Designing a minibinder against NADPH oxidase 4

The target is the FAD-binding FR-type domain of mouse NADPH oxidase 4.

Target sequence: RSNKPVTIISVINHPSDVMELRMIKENFKARPGQYIILHCPSVSALENHPFTLTMCPTETKATFGVHFKVVGDWTERFRDLLLPPSSQDSEILPFIHSRNYPKLYIDGPFGSPFEE

Starting binder sequence: QLLSEAEAKRFAAKKKKAFRKRMEKYAKEGNKSAMRSFYRDFLENFINEAEYYGVSASIILNVLKDTKKLYKKLMAQ

Here is the predicted structure of the unmutated complex.
């Protein structure tokens, strides 16, 4: 059984070099305060990076997401793969065209949720 | 506004059928620009509606898979 890539449903370019990534994955459950590990082979075959979930799936909403600040190296390359070359403004690019997104894998959730 | 599982499956089936009908029309006309524009608009609208209705990840992913497969097939003609 192979790990399936997540489906990226939107990428949002926020002010101050913050990117928001929204995803769907079957049977994924997580609580606020937990994190996931992202692996994007197109950026780096060996690197895995942790990101705190900023949106968790609920009983009625399947979408989950992370925010990351573009601070160098991997995050810059990842941003470049997520945004097409013509998207230089801080526009929202929320919609999938699966040919335009790299394959992305997640592991998790990990960590303790915020106090319950 | 939240759909039951049965209602969500019917919603998804209806959306796939409408997508096929319109995409096949554009493909028959050779209008690839319309095909690309319609696919982009479909994805945006479908995701927004599915989240509004609370449609499960499984159903959403099935629609995305089936419409992508059809889109790629028709664009290759």
């Amino acid at each position: 059984r192979s790990n399936k890539p997540v489906t990226i449903i939107s990428v949002i370019n926020h002010p101050s070099d913050v990117m928001e990534l929204r995803m769907i994955k079957e049977n994924f459950k997580a609580r606020p305060g937990q994190y996931i590990i992202l692996h994007c082979p197109s950026v780096s075959a060996l690197e895995n990076h942790p990101f705190t979930l900023t949106m968790c799936p609920t009983e009625t909403k399947a979408t989950f997401g992370v925010h990351f600040k573009v601070v160098g190296d991997w995050t810059e390359r990842f941003r470049d793969l997520l945004l097409p070359p013509s998207s230089q403004d801080s526009e929202i690019l929320p919609f999938i065209h699966s040919r335009n997104y790299p394959k992305l894998y997640i592991d998790g959730p990990f960590g303790s949720p915020f106090e319950e | 506004q939240l759909l039951s599982e049965a209602e969500a499956k019917r919603f998804a089936a209806k959306k796939k059928k409408a997508f096929r009908k319109r995409m096949e029309k554009y493909a028959k006309e050779g209008n690839k620009s319309a095909m690309r524009s319609f696919y982009r608009d479909f994805l945006e609208n479908f995701i927004n509606e599915a989240e509004y209705y609370g449609v499960s990840a499984s159903i959403i992913l099935n629609v995305l898979k089936d419409t992508k497969k059809l889109y790629k097939k028709l664009m290759a003609q």

Every complex described here is a computed model, and every binding outcome is a prediction rather than a measurement.

Mutant 1. Two changes in the binder's third helix, Lys65 to Arg and Lys72 to Asp, give a design that ranks better than the start. Neither position holds a steady contact with the target before or after. Elsewhere, binder Tyr39 and Leu43 gain packing against target Ser98 and Ile96 respectively, and binder Lys68 gains a hydrogen bond to target Asn100. The benefit seems indirect and cannot be assigned to either change. This mutant becomes the working design.

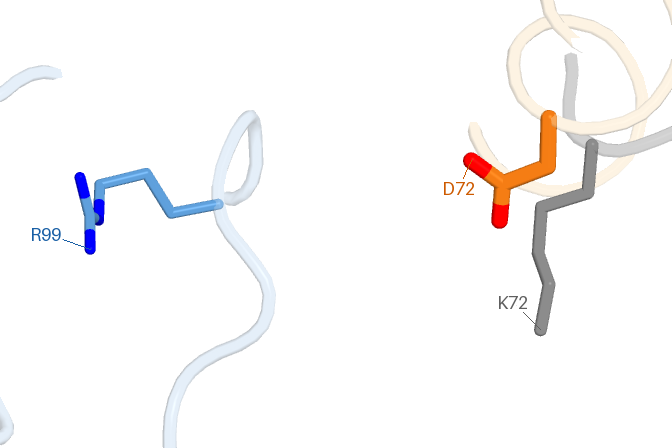
Binder Lys72 to Asp with target Arg99, with the old side chain in gray, the new one in orange and the target in blue. Each close-up shows one of several predicted models, with close polar atoms joined by dashes; the description keeps to bonds found in a majority of the models.

Mutant 2. Leu43 to Gly and Glu51 to Asp, both in the second helix, rank worse than the working design. Leucine lies against target Ile96, His97 and Ser98, whereas glycine only grazes target Phe95. Aspartate, a carbon shorter than glutamate, rests on target Lys61 and loses the hydrogen bond to target Thr63. Either loss of reach could be responsible.

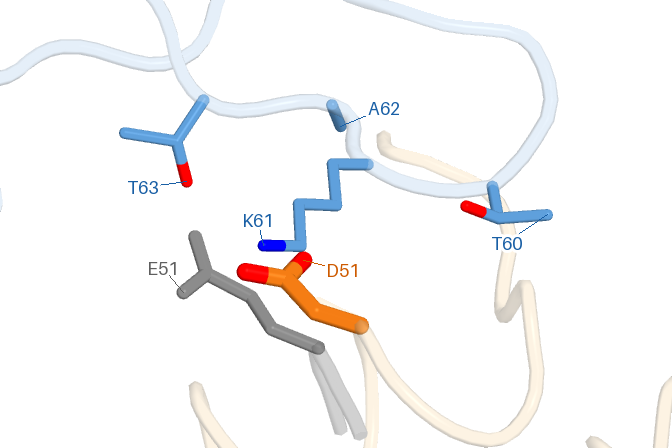
Binder Glu51 to Asp with target Thr60, Lys61, Ala62 and Thr63.

Mutant 3. Ala57 to Phe, in the third helix, makes a far poorer predicted binder. The alanine just brushes target Ile24, Lys25, Glu26 and Ala62, and with phenylalanine the binder cannot be placed reliably. There is probably too little room here for an aromatic ring.

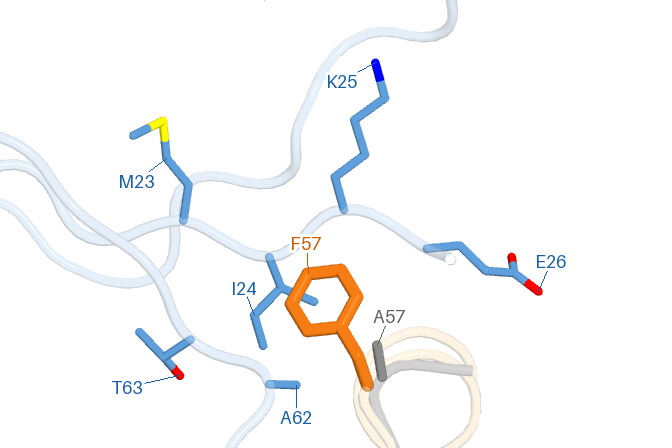
Binder Ala57 to Phe, overlaid on the working design's pose, with target Ile24, Lys25, Glu26 and Ala62.

Mutant 4. With Glu44 to Lys in the second helix, the design comes out far ahead in the prediction. Glutamate scarcely reaches target Ile96, but lysine forms a salt bridge with target Glu91 and lies against target Leu93. The binder shifts: its Tyr39 moves from target Ser98 to Phe95 and Ile96, its Arg40 meets target Leu93, and its Leu43 leaves target Ile96 and His97. Lysine plausibly suits this spot because it offers a positive tip to the acid and a hydrocarbon stem to the leucine. The change joins the working design.

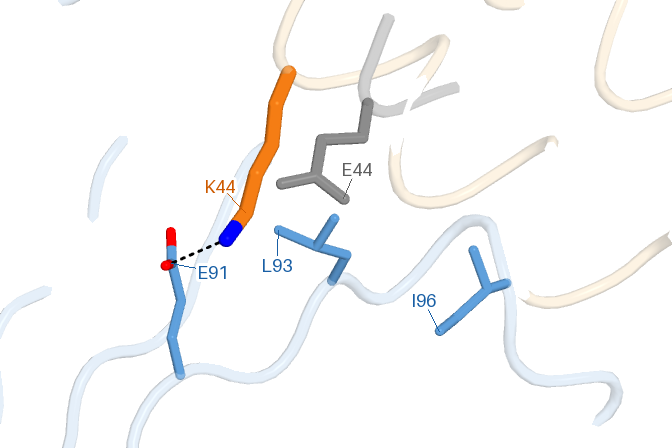
Binder Glu44 to Lys with target Glu91, Leu93 and Ile96.

Mutant 5. Arg36 to Tyr and Leu43 to Asp, both in the second helix, rank far worse than the updated working design. Tyrosine gives up the arginine's contact with target Ile96. Leu43 sits against target Leu93 and Phe95, while aspartate only skims Phe95. The binder moves, losing its Tyr39 packing and its Lys44 salt bridge. A carboxylate is likely a poor match for this nonpolar patch, though the two changes are not separated.

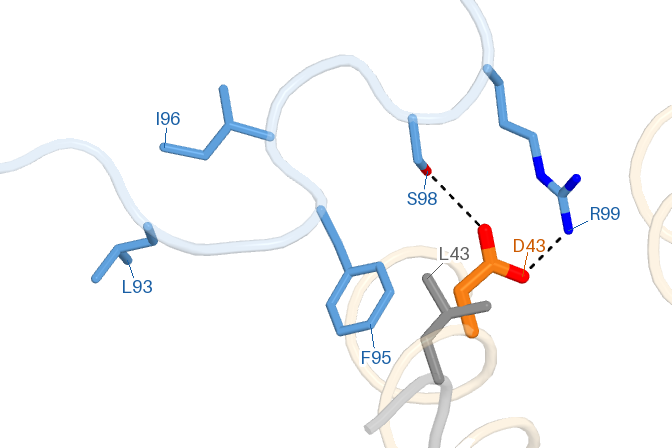
Binder Leu43 to Asp with target Leu93, Phe95 and Ile96.

Mutant 6. Arg40 to Tyr and Ile47 to Thr, again in the second helix, together come out behind in the prediction. Tyrosine keeps the arginine's packing against target Leu93 and Ile96, but the smaller, more polar threonine loses touch with target Ile9. Binder Glu51 and Tyr71 also lose their hydrogen bonds to the target backbone. The missing isoleucine contact is a plausible cause, but the tyrosine may contribute.

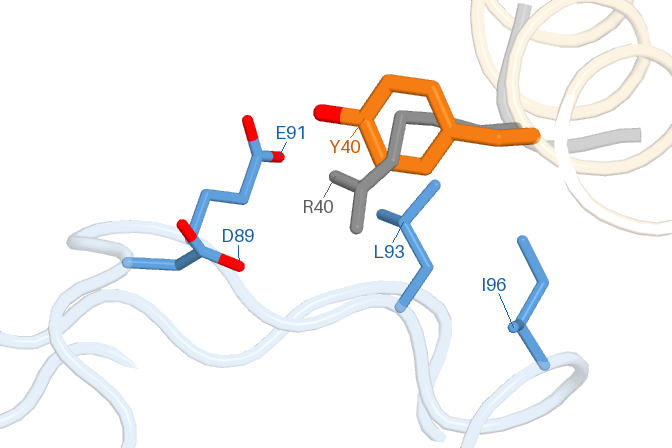
Binder Arg40 to Tyr with target Asp89, Glu91, Leu93 and Ile96.

Mutant 7. Tyr39 to Phe, in the second helix, is expected to hurt greatly. Only a hydroxyl is removed, yet the ring loses target Ile96 while keeping Phe95. Binder Leu43 picks up target Ile96, but binder Leu2 leaves target Thr60, and binder Lys68 and Tyr71 lose hydrogen bonds to the backbone of target His97 and Ile96. The hydroxyl has no modelled hydrogen bond to the target, so its own contacts do not explain so large an effect.

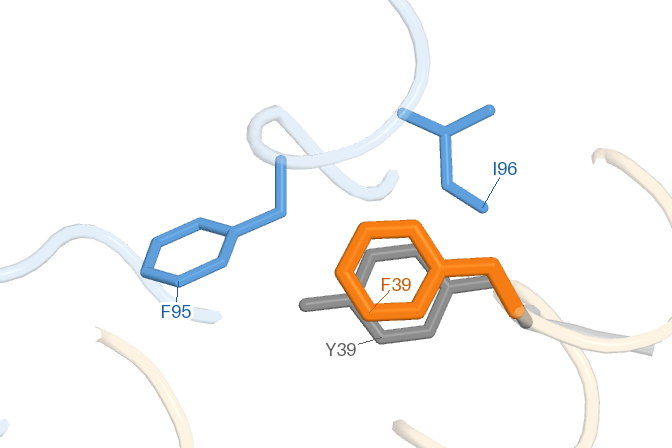
Binder Tyr39 to Phe with target Phe95 and Ile96.

Mutant 8. Pairing Tyr39 to Phe with Leu64 to Glu, in the third helix, gives a much poorer predicted binder. Both original side chains rest on target Phe95, and the mutant has no dependable placement. Since Phe39 alone is damaging but still allows a pose, a charge beside the target's aromatic ring may add further harm.

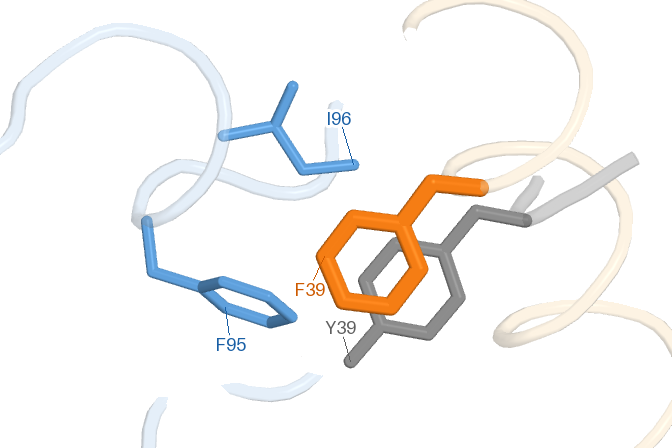
Binder Tyr39 to Phe in the double mutant, with target Phe95 and Ile96.

Mutant 9. Leu61 to Ile and Leu64 to Lys, both in the third helix, rank far worse. Isoleucine keeps contact with target Thr7 and Ile24 but loses Glu26, while lysine leaves target Phe95 for Thr7. Binder Lys44 also loses its salt bridge and packing. Altered branching at position 61, a charge at position 64, or both may spoil the fit.

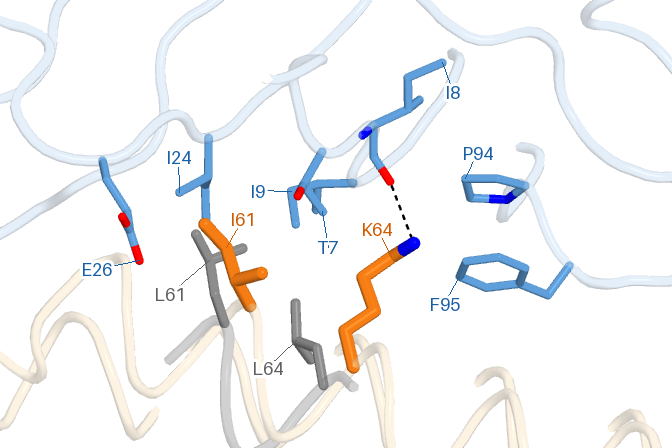
Binder Leu61 to Ile and Leu64 to Lys with target Thr7, Ile24, Glu26 and Phe95.

Mutant 10. The prediction puts Glu51 to Gly with Ile60 to Met far behind. Glu51 lies against target Lys61 and hydrogen-bonds to the backbone of target Ala62 and Thr63, as well as to the Thr63 side chain. Glycine keeps none of this and merely grazes target Thr60. Methionine, in the third helix, makes fuller contact with target Ile24, but the binder's Lys44 salt bridge disappears. The lost polar contacts probably matter, although neither change is tested alone.

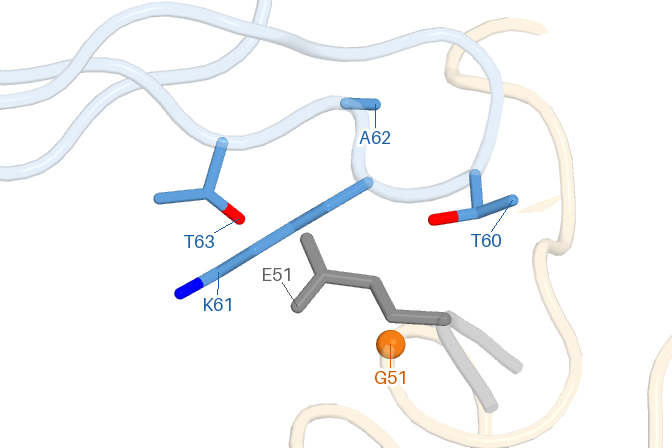
Binder Glu51 to Gly with target Thr60, Lys61, Ala62 and Thr63.

Mutant 11. Leu61 to Asp ranks far worse. The leucine's packing across target Thr7, Ile24 and Glu26 gives way to a hydrogen bond with Thr7, and binder Glu51 and Tyr71 lose their bonds to the target backbone. A short acid probably covers this surface poorly, and it may also be repelled by target Glu26.

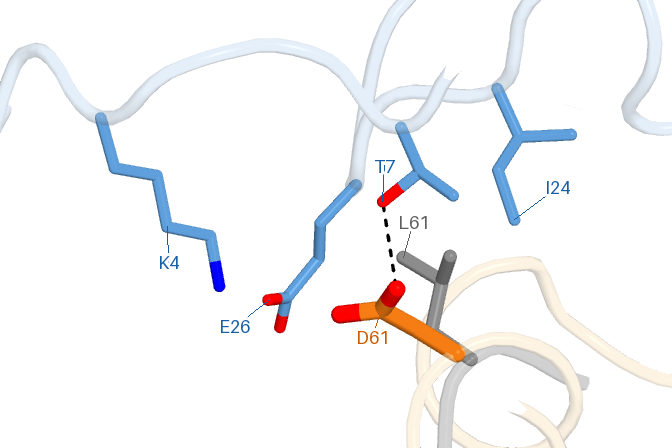
Binder Leu61 to Asp with target Lys4, Thr7, Ile24 and Glu26.

Mutant 12. Leu2 to Lys, in the binder's opening loop, and Lys44 to Glu make a far poorer predicted binder. Lys2 trades packing against target Thr60 for a salt bridge with target Glu59. Glu44 loses target Glu91 and Leu93 and settles on Ile96, while the binder shifts and its Tyr39 and Arg40 lose packing. This largely reverses mutant 4, which makes position 44 the likely cause.

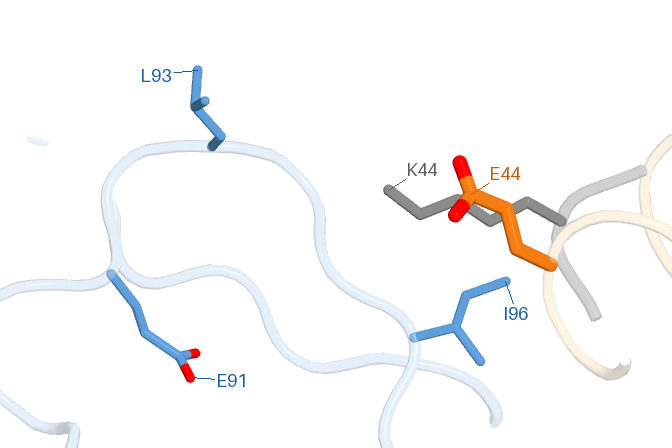
Binder Lys44 to Glu with target Glu91, Leu93 and Ile96.

Mutant 13. Glu51 to Trp is expected to hurt badly. Tryptophan still lies against target Lys61 and hydrogen-bonds to target Thr63, but the bonds to the backbone of target Ala62 and Thr63 are gone. A carboxylate can accept hydrogen bonds from backbone amides, and added bulk apparently cannot replace that role.

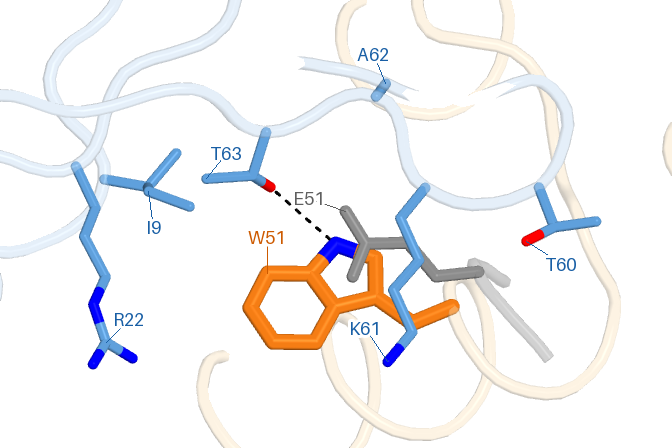
Binder Glu51 to Trp with target Lys61, Ala62 and Thr63.

Mutant 14. Lys9 to Arg in the first helix and Tyr71 to Phe in the third leave the ranking about level. Position 9 has no lasting target contact in either form. Phe71 keeps the packing against target Ile96 but loses the hydrogen bond to its backbone, which suggests that this bond is dispensable. Neither change is carried forward.

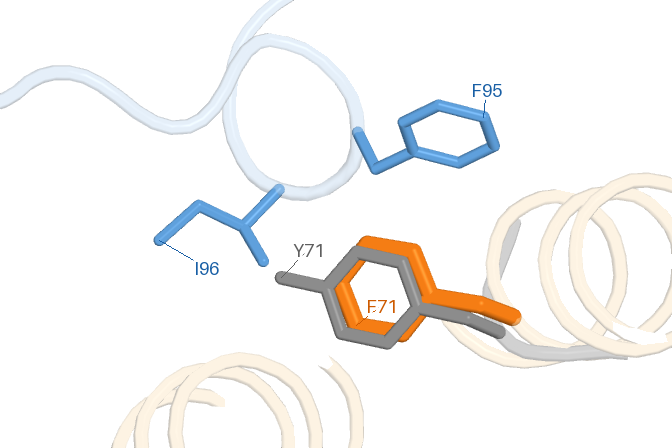
Binder Tyr71 to Phe with target Phe95 and Ile96.

Mutant 15. With Ala57 to Gly and Leu61 to Ala, the design falls far behind in the prediction. Glycine retains only faint contact with target Ile24 and Ala62. Ala61 hardly reaches target Thr7 and loses Ile24 and Glu26, and binder Glu51 loses its bonds to the target backbone. Reduced packing is a likely cause, though glycine may also loosen the helix.

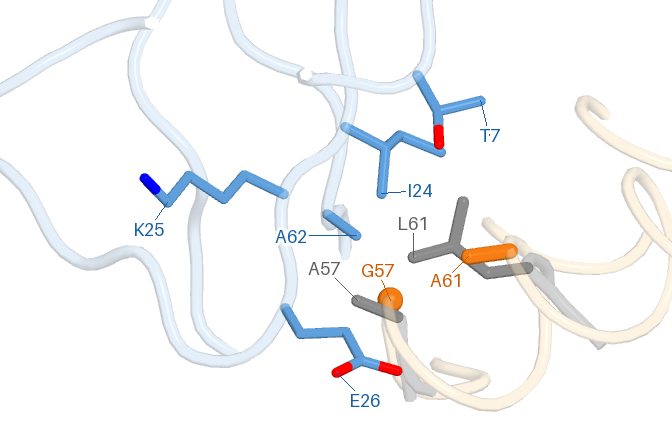
Binder Leu61 to Ala and Ala57 to Gly with target Thr7, Ile24, Glu26 and Ala62.

Mutant 16. Lys68 to Thr, in the third helix, ranks much worse. Lysine lies along target Phe95 and donates hydrogen bonds to the backbone of target Phe95 and His97. Threonine keeps only the packing, and binder Tyr71 also lets go of target Ile96. Threonine seems too short to reach those backbone carbonyls.

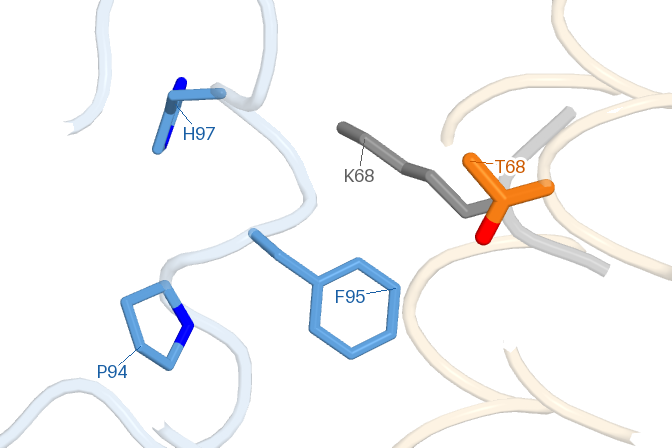
Binder Lys68 to Thr with target Pro94, Phe95 and His97.

Mutant 17. Leu61 to Arg yields a far poorer predicted binder. Leucine fits against target Thr7, Ile24 and Glu26, but arginine gives no reliable model of the complex, despite the opposite charge on Glu26. Taken with the other changes at this position, this suggests a preference for leucine's size and nonpolar character.

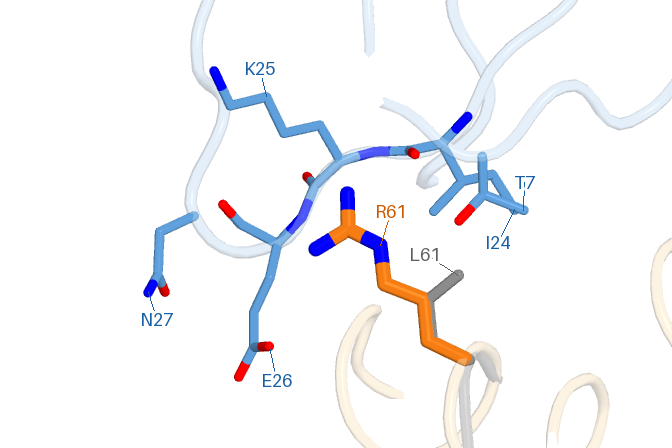
Binder Leu61 to Arg, overlaid on the working design's pose, with target Thr7, Ile24 and Glu26.

The best design overall is mutant 4, which carries Glu44 to Lys, Lys65 to Arg and Lys72 to Asp. It ranks far better than the start, and its interface is predicted with confidence.

Final binder sequence: QLLSEAEAKRFAAKKKKAFRKRMEKYAKEGNKSAMRSFYRDFLKNFINEAEYYGVSASIILNVLRDTKKLYDKLMAQ

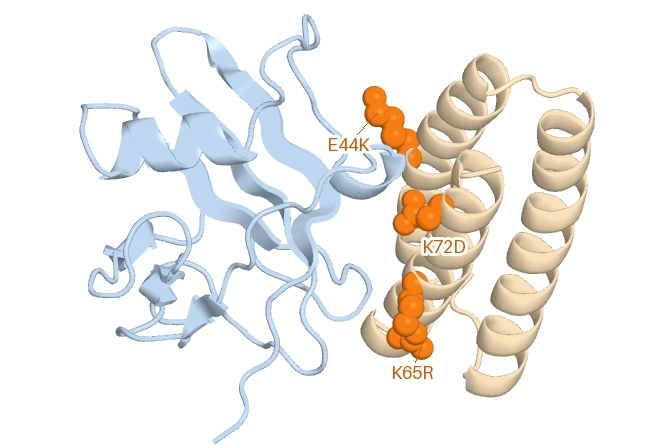
The final complex, with the target in pale blue, the binder in pale orange and the side chains that differ from the start as orange spheres.

The predictions favor a binder that covers two parts of this target. At target Leu93, Phe95 and Ile96, they favor packing from binder Tyr39, Leu43, Leu64 and an aromatic ring at position 71, with Arg36 and Arg40 alongside. Long, positive side chains border this patch: binder Lys44, the clearest single gain, pairs with target Glu91, and binder Lys68 reaches the target backbone.

On the target's strands and nearby loops, the predictions favor binder Leu61 against target Thr7 and Ile24, a small residue at binder position 57, and probably binder Ile47 against target Ile9. Binder Glu51 supplies the hydrogen bonds to target Ala62 and Thr63. In the binder, the predictions argue against bulk at 51 or 57, either charge at 61, an acid at 44, a short side chain at 68 and removal of the Tyr39 hydroxyl. Charges at 43 and 64 also look unfavorable, although that evidence comes only from paired changes.